Q: The target is the recombinase NinB, and the binder is a 66-residue minibinder. How does the starting design sit?

Target: MPSRVIRAPDDLAALGRLLFALERPFTVEWRKGADRSHAQNRLMWEWAGQFASQMGDRNAGEVQAEWKLTIGVPILRAENDAFRLFYDKALKPLAYPEKLAAMEYVPVTSQMTVPQMRAFMDAIQRQGAEQGVSLTDPEAAR

Starting binder: MKISKKEAKKLLKRFKKEYKKLLKKAGFSKSKIKKILSKFDFFAKLFNKLDKETLEITFDFLKKFV

Backbone model:
Amino acid sequence: MPSRVIRAPDDLAALGRLLFALERPFTVEWRKGADRSHAQNRLMWEWAGQFASQMGDRNAGEVQAEWKLTIGVPILRAENDAFRLFYDKALKPLAYPEKLAAMEYVPVTSQMTVPQMRAFMDAIQRQGAEQGVSLTDPEAAR
Amino acid sequence: MKISKKEAKKLLKRFKKEYKKLLKKAGFSKSKIKKILSKFDFFAKLFNKLDKETLEITFDFLKKFV
């Protein structure tokens, strides 16, 4: 589901204008704290860089794209009917290189719930362990 | 169900025009709007492989994530 982080009054004003323009009825959900989602996204990118550096066969963007396609997509397809419909109709028939290229444009991690993101990051850690890649969380050491 | 490449491009162009208006109303900068809309250019190459229902599903899904 789409989400936005509101950090300043201008962000809230932009959200208000967007919501005003939406076709009714719709529902809106909010919660405190957006730093967790940003922290997890930063950690995922940090791990992509660590993985790329240690493996040497891909850059961080390519690593992230493969994680989205091979780990993120199955997680979302299992629990998100709208995503499953979109993926199965539009992307599943494509050749693998096209699916991989699409991961730059498809919202995968950005639409995950907290438990889904946890499962995604856990699977990345397991993949790292299986391939001999050491993944660290710089923020956890502080 | 399947649509021509030309029909798919028309649908994408109309979709992008509508979302450009929405993004402007939301206060997004010109450069950010350009970046957001560029992701749909990628799908223009794929729409000739999709039927109309699939294109509508794709547009409905992607427009949720600006």

A: All structures and outcomes here are computed, and none is measured. The binder's third helix lays T54, I57, T58, F61 and F65 across a largely nonpolar patch that includes target F83, L85, F86, A90 and P107. From the second helix, F42 meets target A101, A102 and Y105, and L46 meets target L94. Binder K49 forms a salt bridge with target E98.

Q: Taking this as the parent, the best design so far, what does the replacement F28D do?

A: Binder F28 lies in a loop with no lasting hold on the target. The ranking is essentially unchanged. Aspartate finds no partner either, which probably explains the tolerance, although some contacts shift elsewhere.

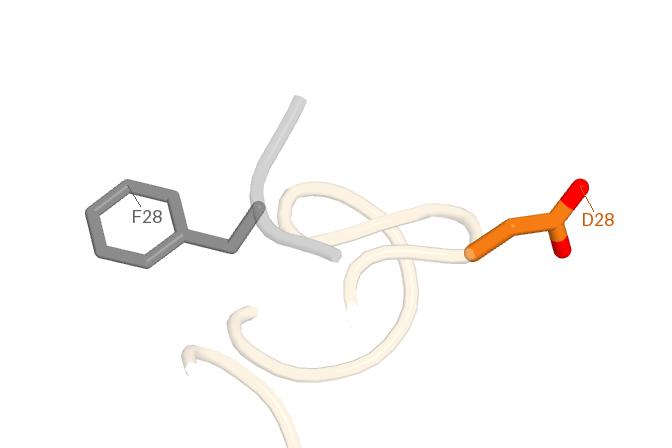
F28D, with the old side chain gray and the new one orange; target residues, otherwise blue, are too distant to appear. Only one of the repeated predictions is pictured each time, with dashes for its possible hydrogen bonds; the text follows the consensus of the predictions, so the two can differ.

Q: What about V66L?

A: The binder's terminal valine touches target L18. This design ranks level with the parent, which stays. Leucine meets the same residue, apparently trading one nonpolar contact for its equivalent.

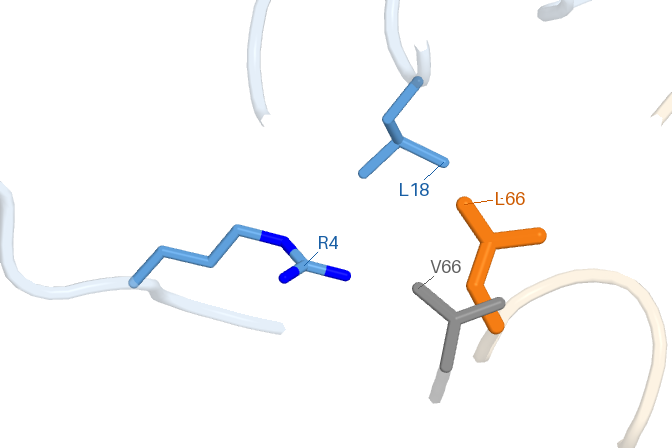
V66L beside target R4 and L18.

Q: And T54F?

A: T54, in the binder's third helix, rests against target K89 and A90. The replacement is computed to be unfavorable. The binder can no longer be placed reliably, so crowding by the larger ring is only a guess.

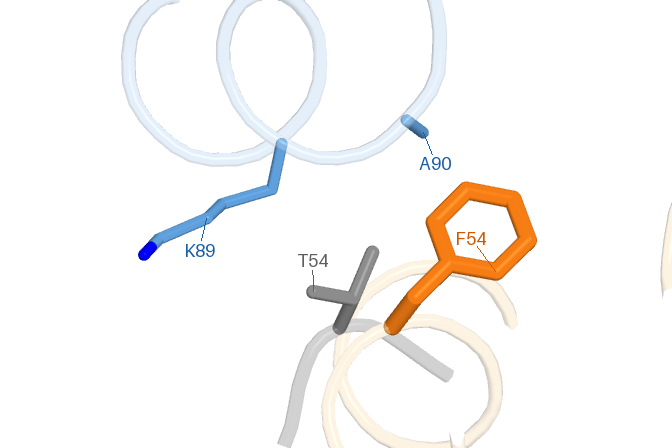
T54F with target K89 and A90.

Q: How does F61V fare?

A: Binder F61 sits among target A82, F83, F86, P107 and Q111. With valine the design ranks far lower, and its placement is uncertain. A short, branched side chain probably cannot span this pocket as a ring does.

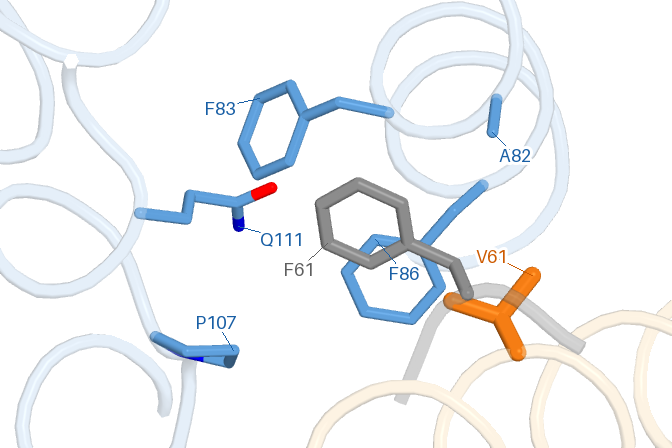
F61V amid target A82, F83, F86, P107 and Q111.

Q: What happens next door, with L62F?

A: Binder L62 only grazes target Y105 and P107. This design ranks higher and becomes the parent. Phenylalanine lies against target F86 and P107, suggesting that it fills space leucine leaves open. Farther off, binder A26 and G27 gain backbone hydrogen bonds to target R4 and R17, and binder K32 pairs with target D11.

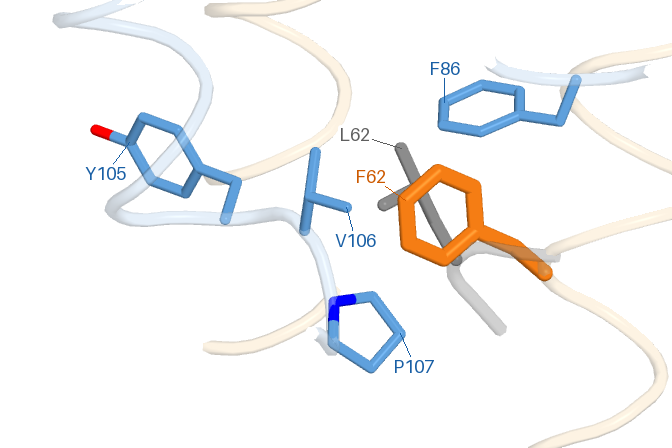
L62F near target F86, Y105, V106 and P107.

Q: What does F61W+V66L do?

A: In this parent, binder F61 contacts target A82, F83, F86 and P107, while binder V66 has no regular partner. The pair is computed to be strongly unfavorable. No dependable arrangement emerges, so contacts cannot explain the drop or assign it to either replacement.

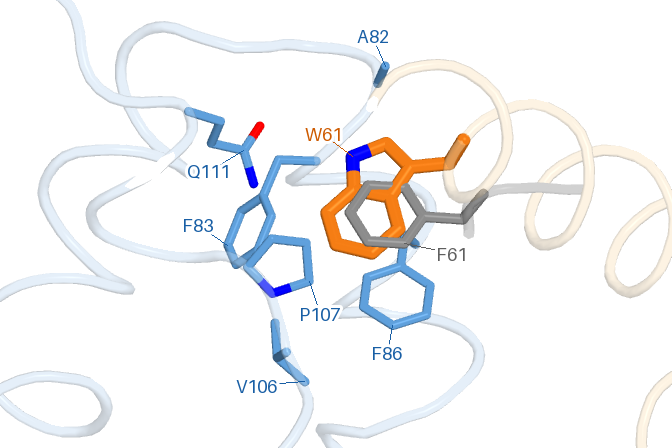
F61W with target A82, F83, F86, V106, P107 and Q111.

Q: And F42M+L46K, in the second helix?

A: Binder F42 covers target A101, A102 and Y105, and binder L46 touches target L94 and E98. The result is computed to be favorable, and both are carried forward. Both new side chains lean on target Y105, with lysine adding a hydrogen bond to it. Binder F43 gains target F86 and L91, and binder F47 gains target L94. The benefit may come from this wider repacking, and neither replacement can be credited alone.

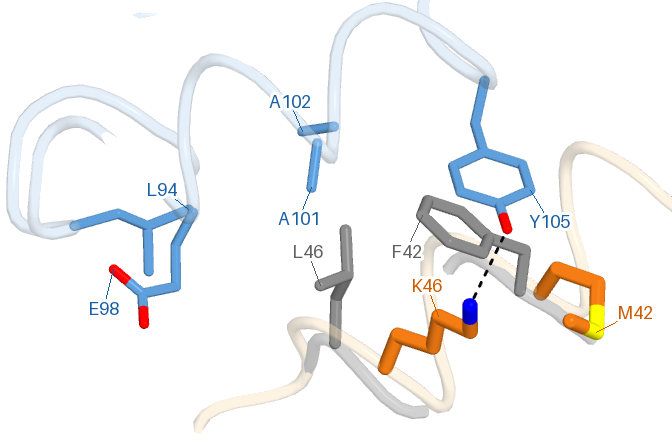
F42M+L46K beside target L94, E98, A101, A102 and Y105.

Q: What comes of T58W+F62M?

A: Both binder residues touch target F86, and F62 also reaches target P107. The design ranks much lower. Tryptophan keeps target F86, but methionine retains only P107, and binder K46 loses its hydrogen bond. Added bulk at 58, the missing ring at 62, or both could be responsible.

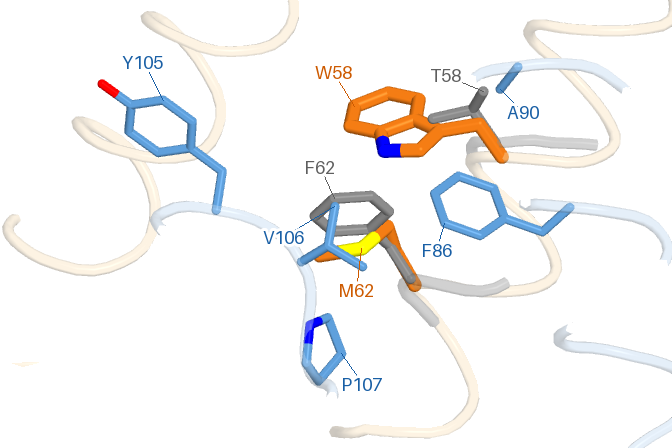
T58W+F62M with target F86, A90, Y105, V106 and P107.

Q: What about F61W by itself?

A: Binder F61 still occupies the pocket of target A82, F83, F86, P107 and Q111. Tryptophan ranks higher and joins the parent. It keeps those contacts, reaches target L76 and N80, and hydrogen-bonds to the backbone of target P107. Its larger ring and NH donor plausibly account for the gain. The earlier design with W61 also carried V66L and lacked F42M+L46K, so context seems to matter.

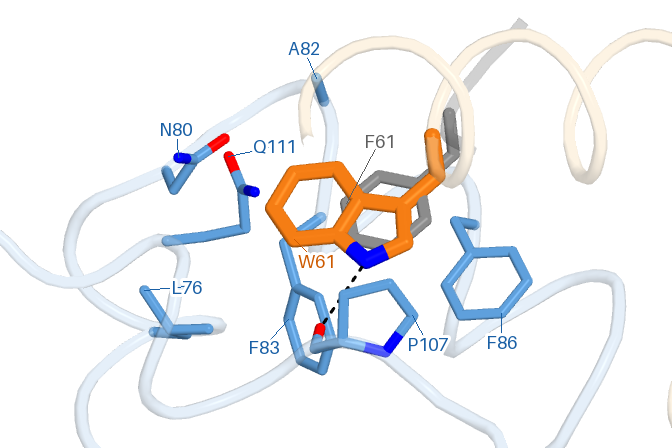
F61W among target L76, N80, A82, F83, F86, P107 and Q111.

Q: How does I57F+F65Y compare?

A: Binder I57 nestles against target L85, F86 and K89, while binder F65 just brushes target Q111. Together the replacements are computed to be highly unfavorable, leaving no trustworthy placement. A ring may fit poorly at 57, but its effect cannot be separated from the tyrosine's.

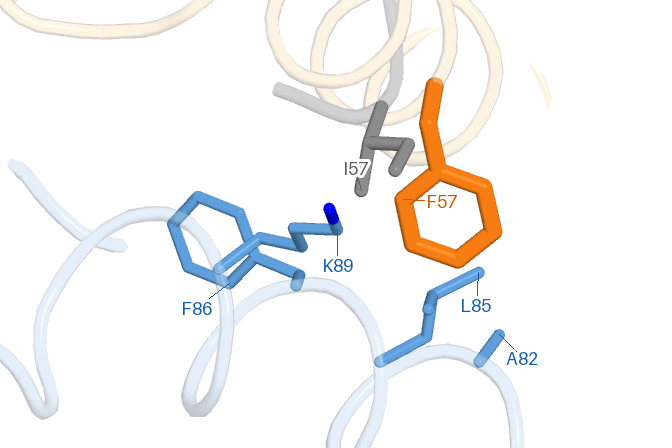
I57F overlaid on the parent's pose, with target A82, L85, F86 and K89.

Q: And I36T+V66L?

A: Neither binder I36, in the second helix, nor V66 engages the target consistently. The design ranks about even, and the parent stays. Both new residues remain unengaged, and binder W61 loses touch with target L76 at no evident cost.

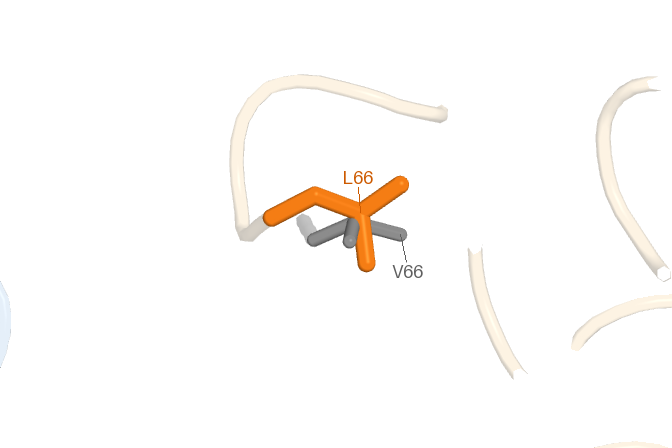
V66L, with no target residue near enough to draw.

Q: What does F47V do?

A: From a binder loop, F47 spreads over target L94, E98, A101, A102 and Y105. Valine ranks far lower. It merely skims target A90, while binder F43 loses target Y105 and binder K46 loses its hydrogen bond. The ring probably anchors this side of the interface and positions its neighbors.

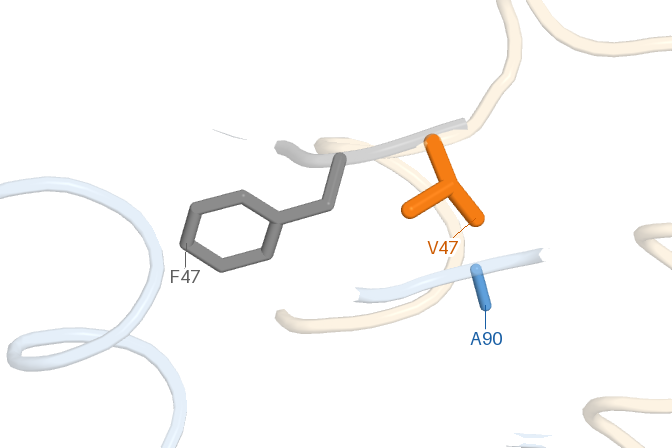
F47V near target A90.

Q: What about K46F+I57Y?

A: Binder K46 lies along target Y105 and hydrogen-bonds to it, and binder I57 meets target L85, F86 and K89. This pair is computed to be very unfavorable. The binder shifts, with F46 taking up target L94, E98, A101 and A102 as binder F47 loses the first three. Binder Y57 touches target L85 and F86 and hydrogen-bonds to the backbone of A82. The rings at 46 and 47 may compete for one surface, though the tyrosine could also drive the shift.

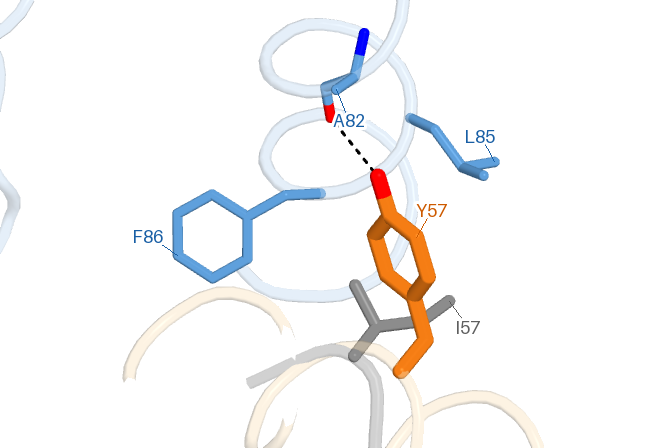
I57Y with target A82, L85 and F86.

Q: How does I57A+F65W turn out?

A: Binder I57 spans target L85, F86 and K89, whereas binder F65 hardly reaches target Q111. The design ranks lower. Alanine keeps only target L85, tryptophan settles against target Q111, and binder K46 loses target Y105. Lost coverage at 57 may outweigh the added contact, but neither replacement is isolated.

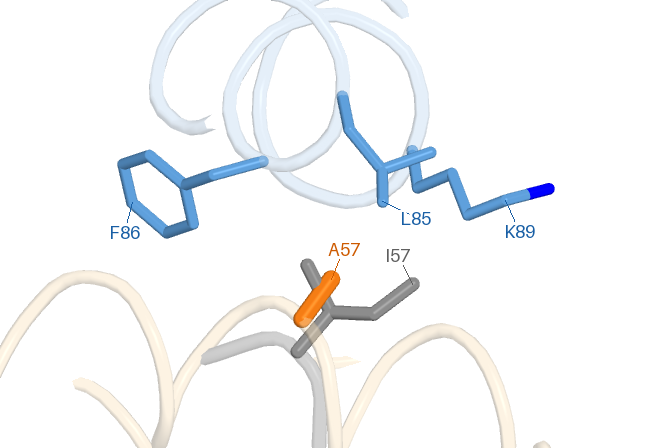
I57A beside target L85, F86 and K89.

Q: And I36T alone?

A: Binder I36 has no persistent partner on the target. The replacement is computed to be neutral and is not kept. Threonine also stays out of the interface, presumably why it matters so little.

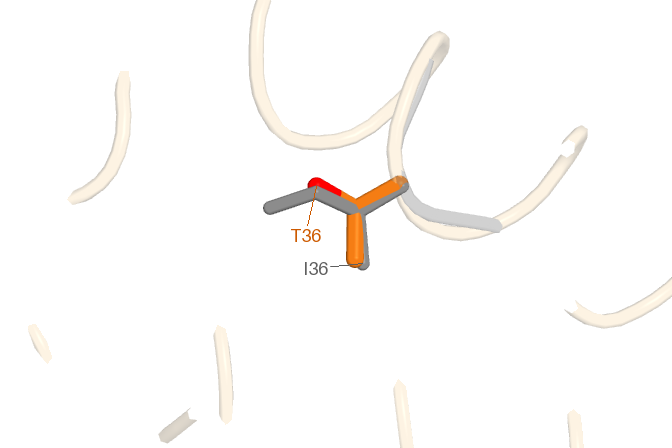
I36T, with no target residue within drawing range.

Q: What happens with W61K?

A: Binder W61 fills the pocket around target F83, F86 and P107 and donates a hydrogen bond there. Lysine ranks far lower, with no convincing docked position. It likely fits poorly because it offers a flexible, charged chain to a mostly nonpolar site.

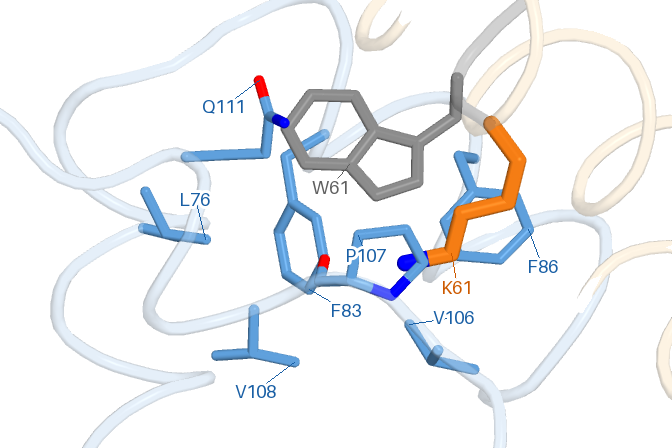
W61K overlaid on the parent's pose, with target residues including L76, F83, F86 and P107.

Q: What does I36T+F65V do?

A: Binder I36 has no stable contact, and F65 only glances off target Q111. The pair is computed to be favorable and becomes the parent. Valine sits against target P107, binder F62 gains target V106, and binder K49 gains target A90. Threonine remains unengaged and is neutral alone, so F65V is the likely contributor, perhaps by letting the helix end settle closer.

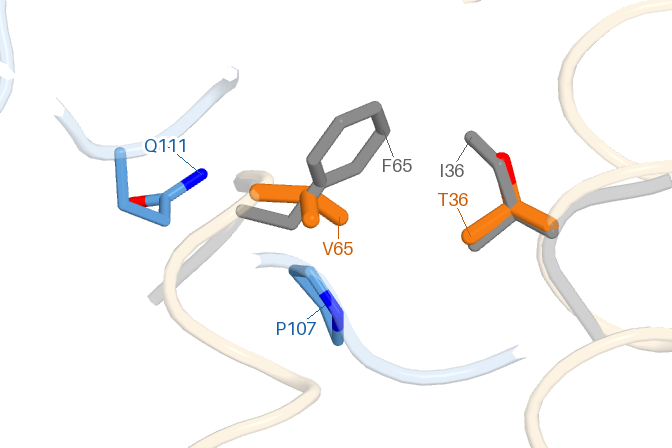
I36T+F65V, with target P107 and Q111.

Q: And K64M?

A: K64, in the binder's third helix, makes faint contact with target A82 and Q111. Methionine ranks lower and is dropped. It only brushes target Q111, while binder K49 loses target A90 and binder E53 gains target K89. These small shifts do not clearly explain the decline.

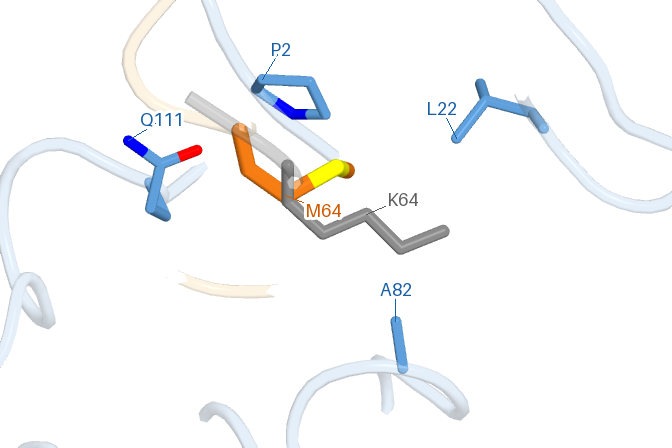
K64M near target P2, L22, A82 and Q111.

Q: Which design is best overall?

A: The one carrying I36T+F42M+L46K+F61W+L62F+F65V, which ranks far higher than the start and has a confidently predicted interface.

Final binder: MKISKKEAKKLLKRFKKEYKKLLKKAGFSKSKIKKTLSKFDMFAKKFNKLDKETLEITFDWFKKVV

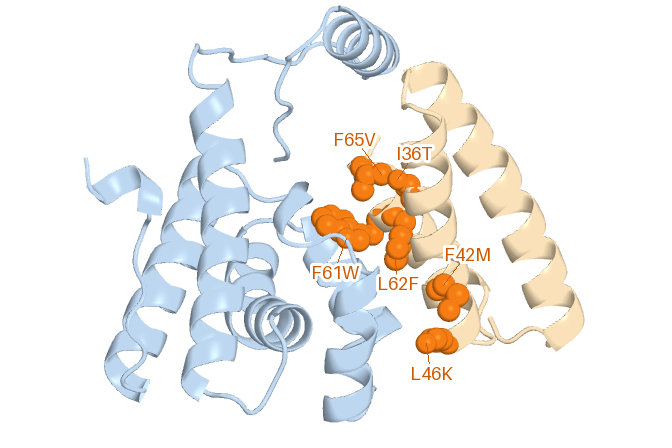
The final complex, with the target pale blue, the binder pale orange and the changed side chains as orange spheres.

Q: What does this target want from a binder?

A: The predictions favor an aromatic core. Binder W61 fills the pocket by target F83 and hydrogen-bonds to the backbone of P107, binder F62 and F43 bridge target F86 and Y105, and binder F47 covers target L94, A101 and A102. Around that core they favor moderate sizes on the binder: threonine at 54 and 58, isoleucine at 57 and valine at 65. They also favor binder M42 with K46 against target Y105, and keeping binder K64.

They disfavor valine at binder positions 47 and 61, lysine at 61 and phenylalanine at 54. Rings at 46, 57 or 58 deserve caution too, although that evidence comes only from paired replacements. The single replacements at 28, 36 and 66, outside the core, make little predicted difference.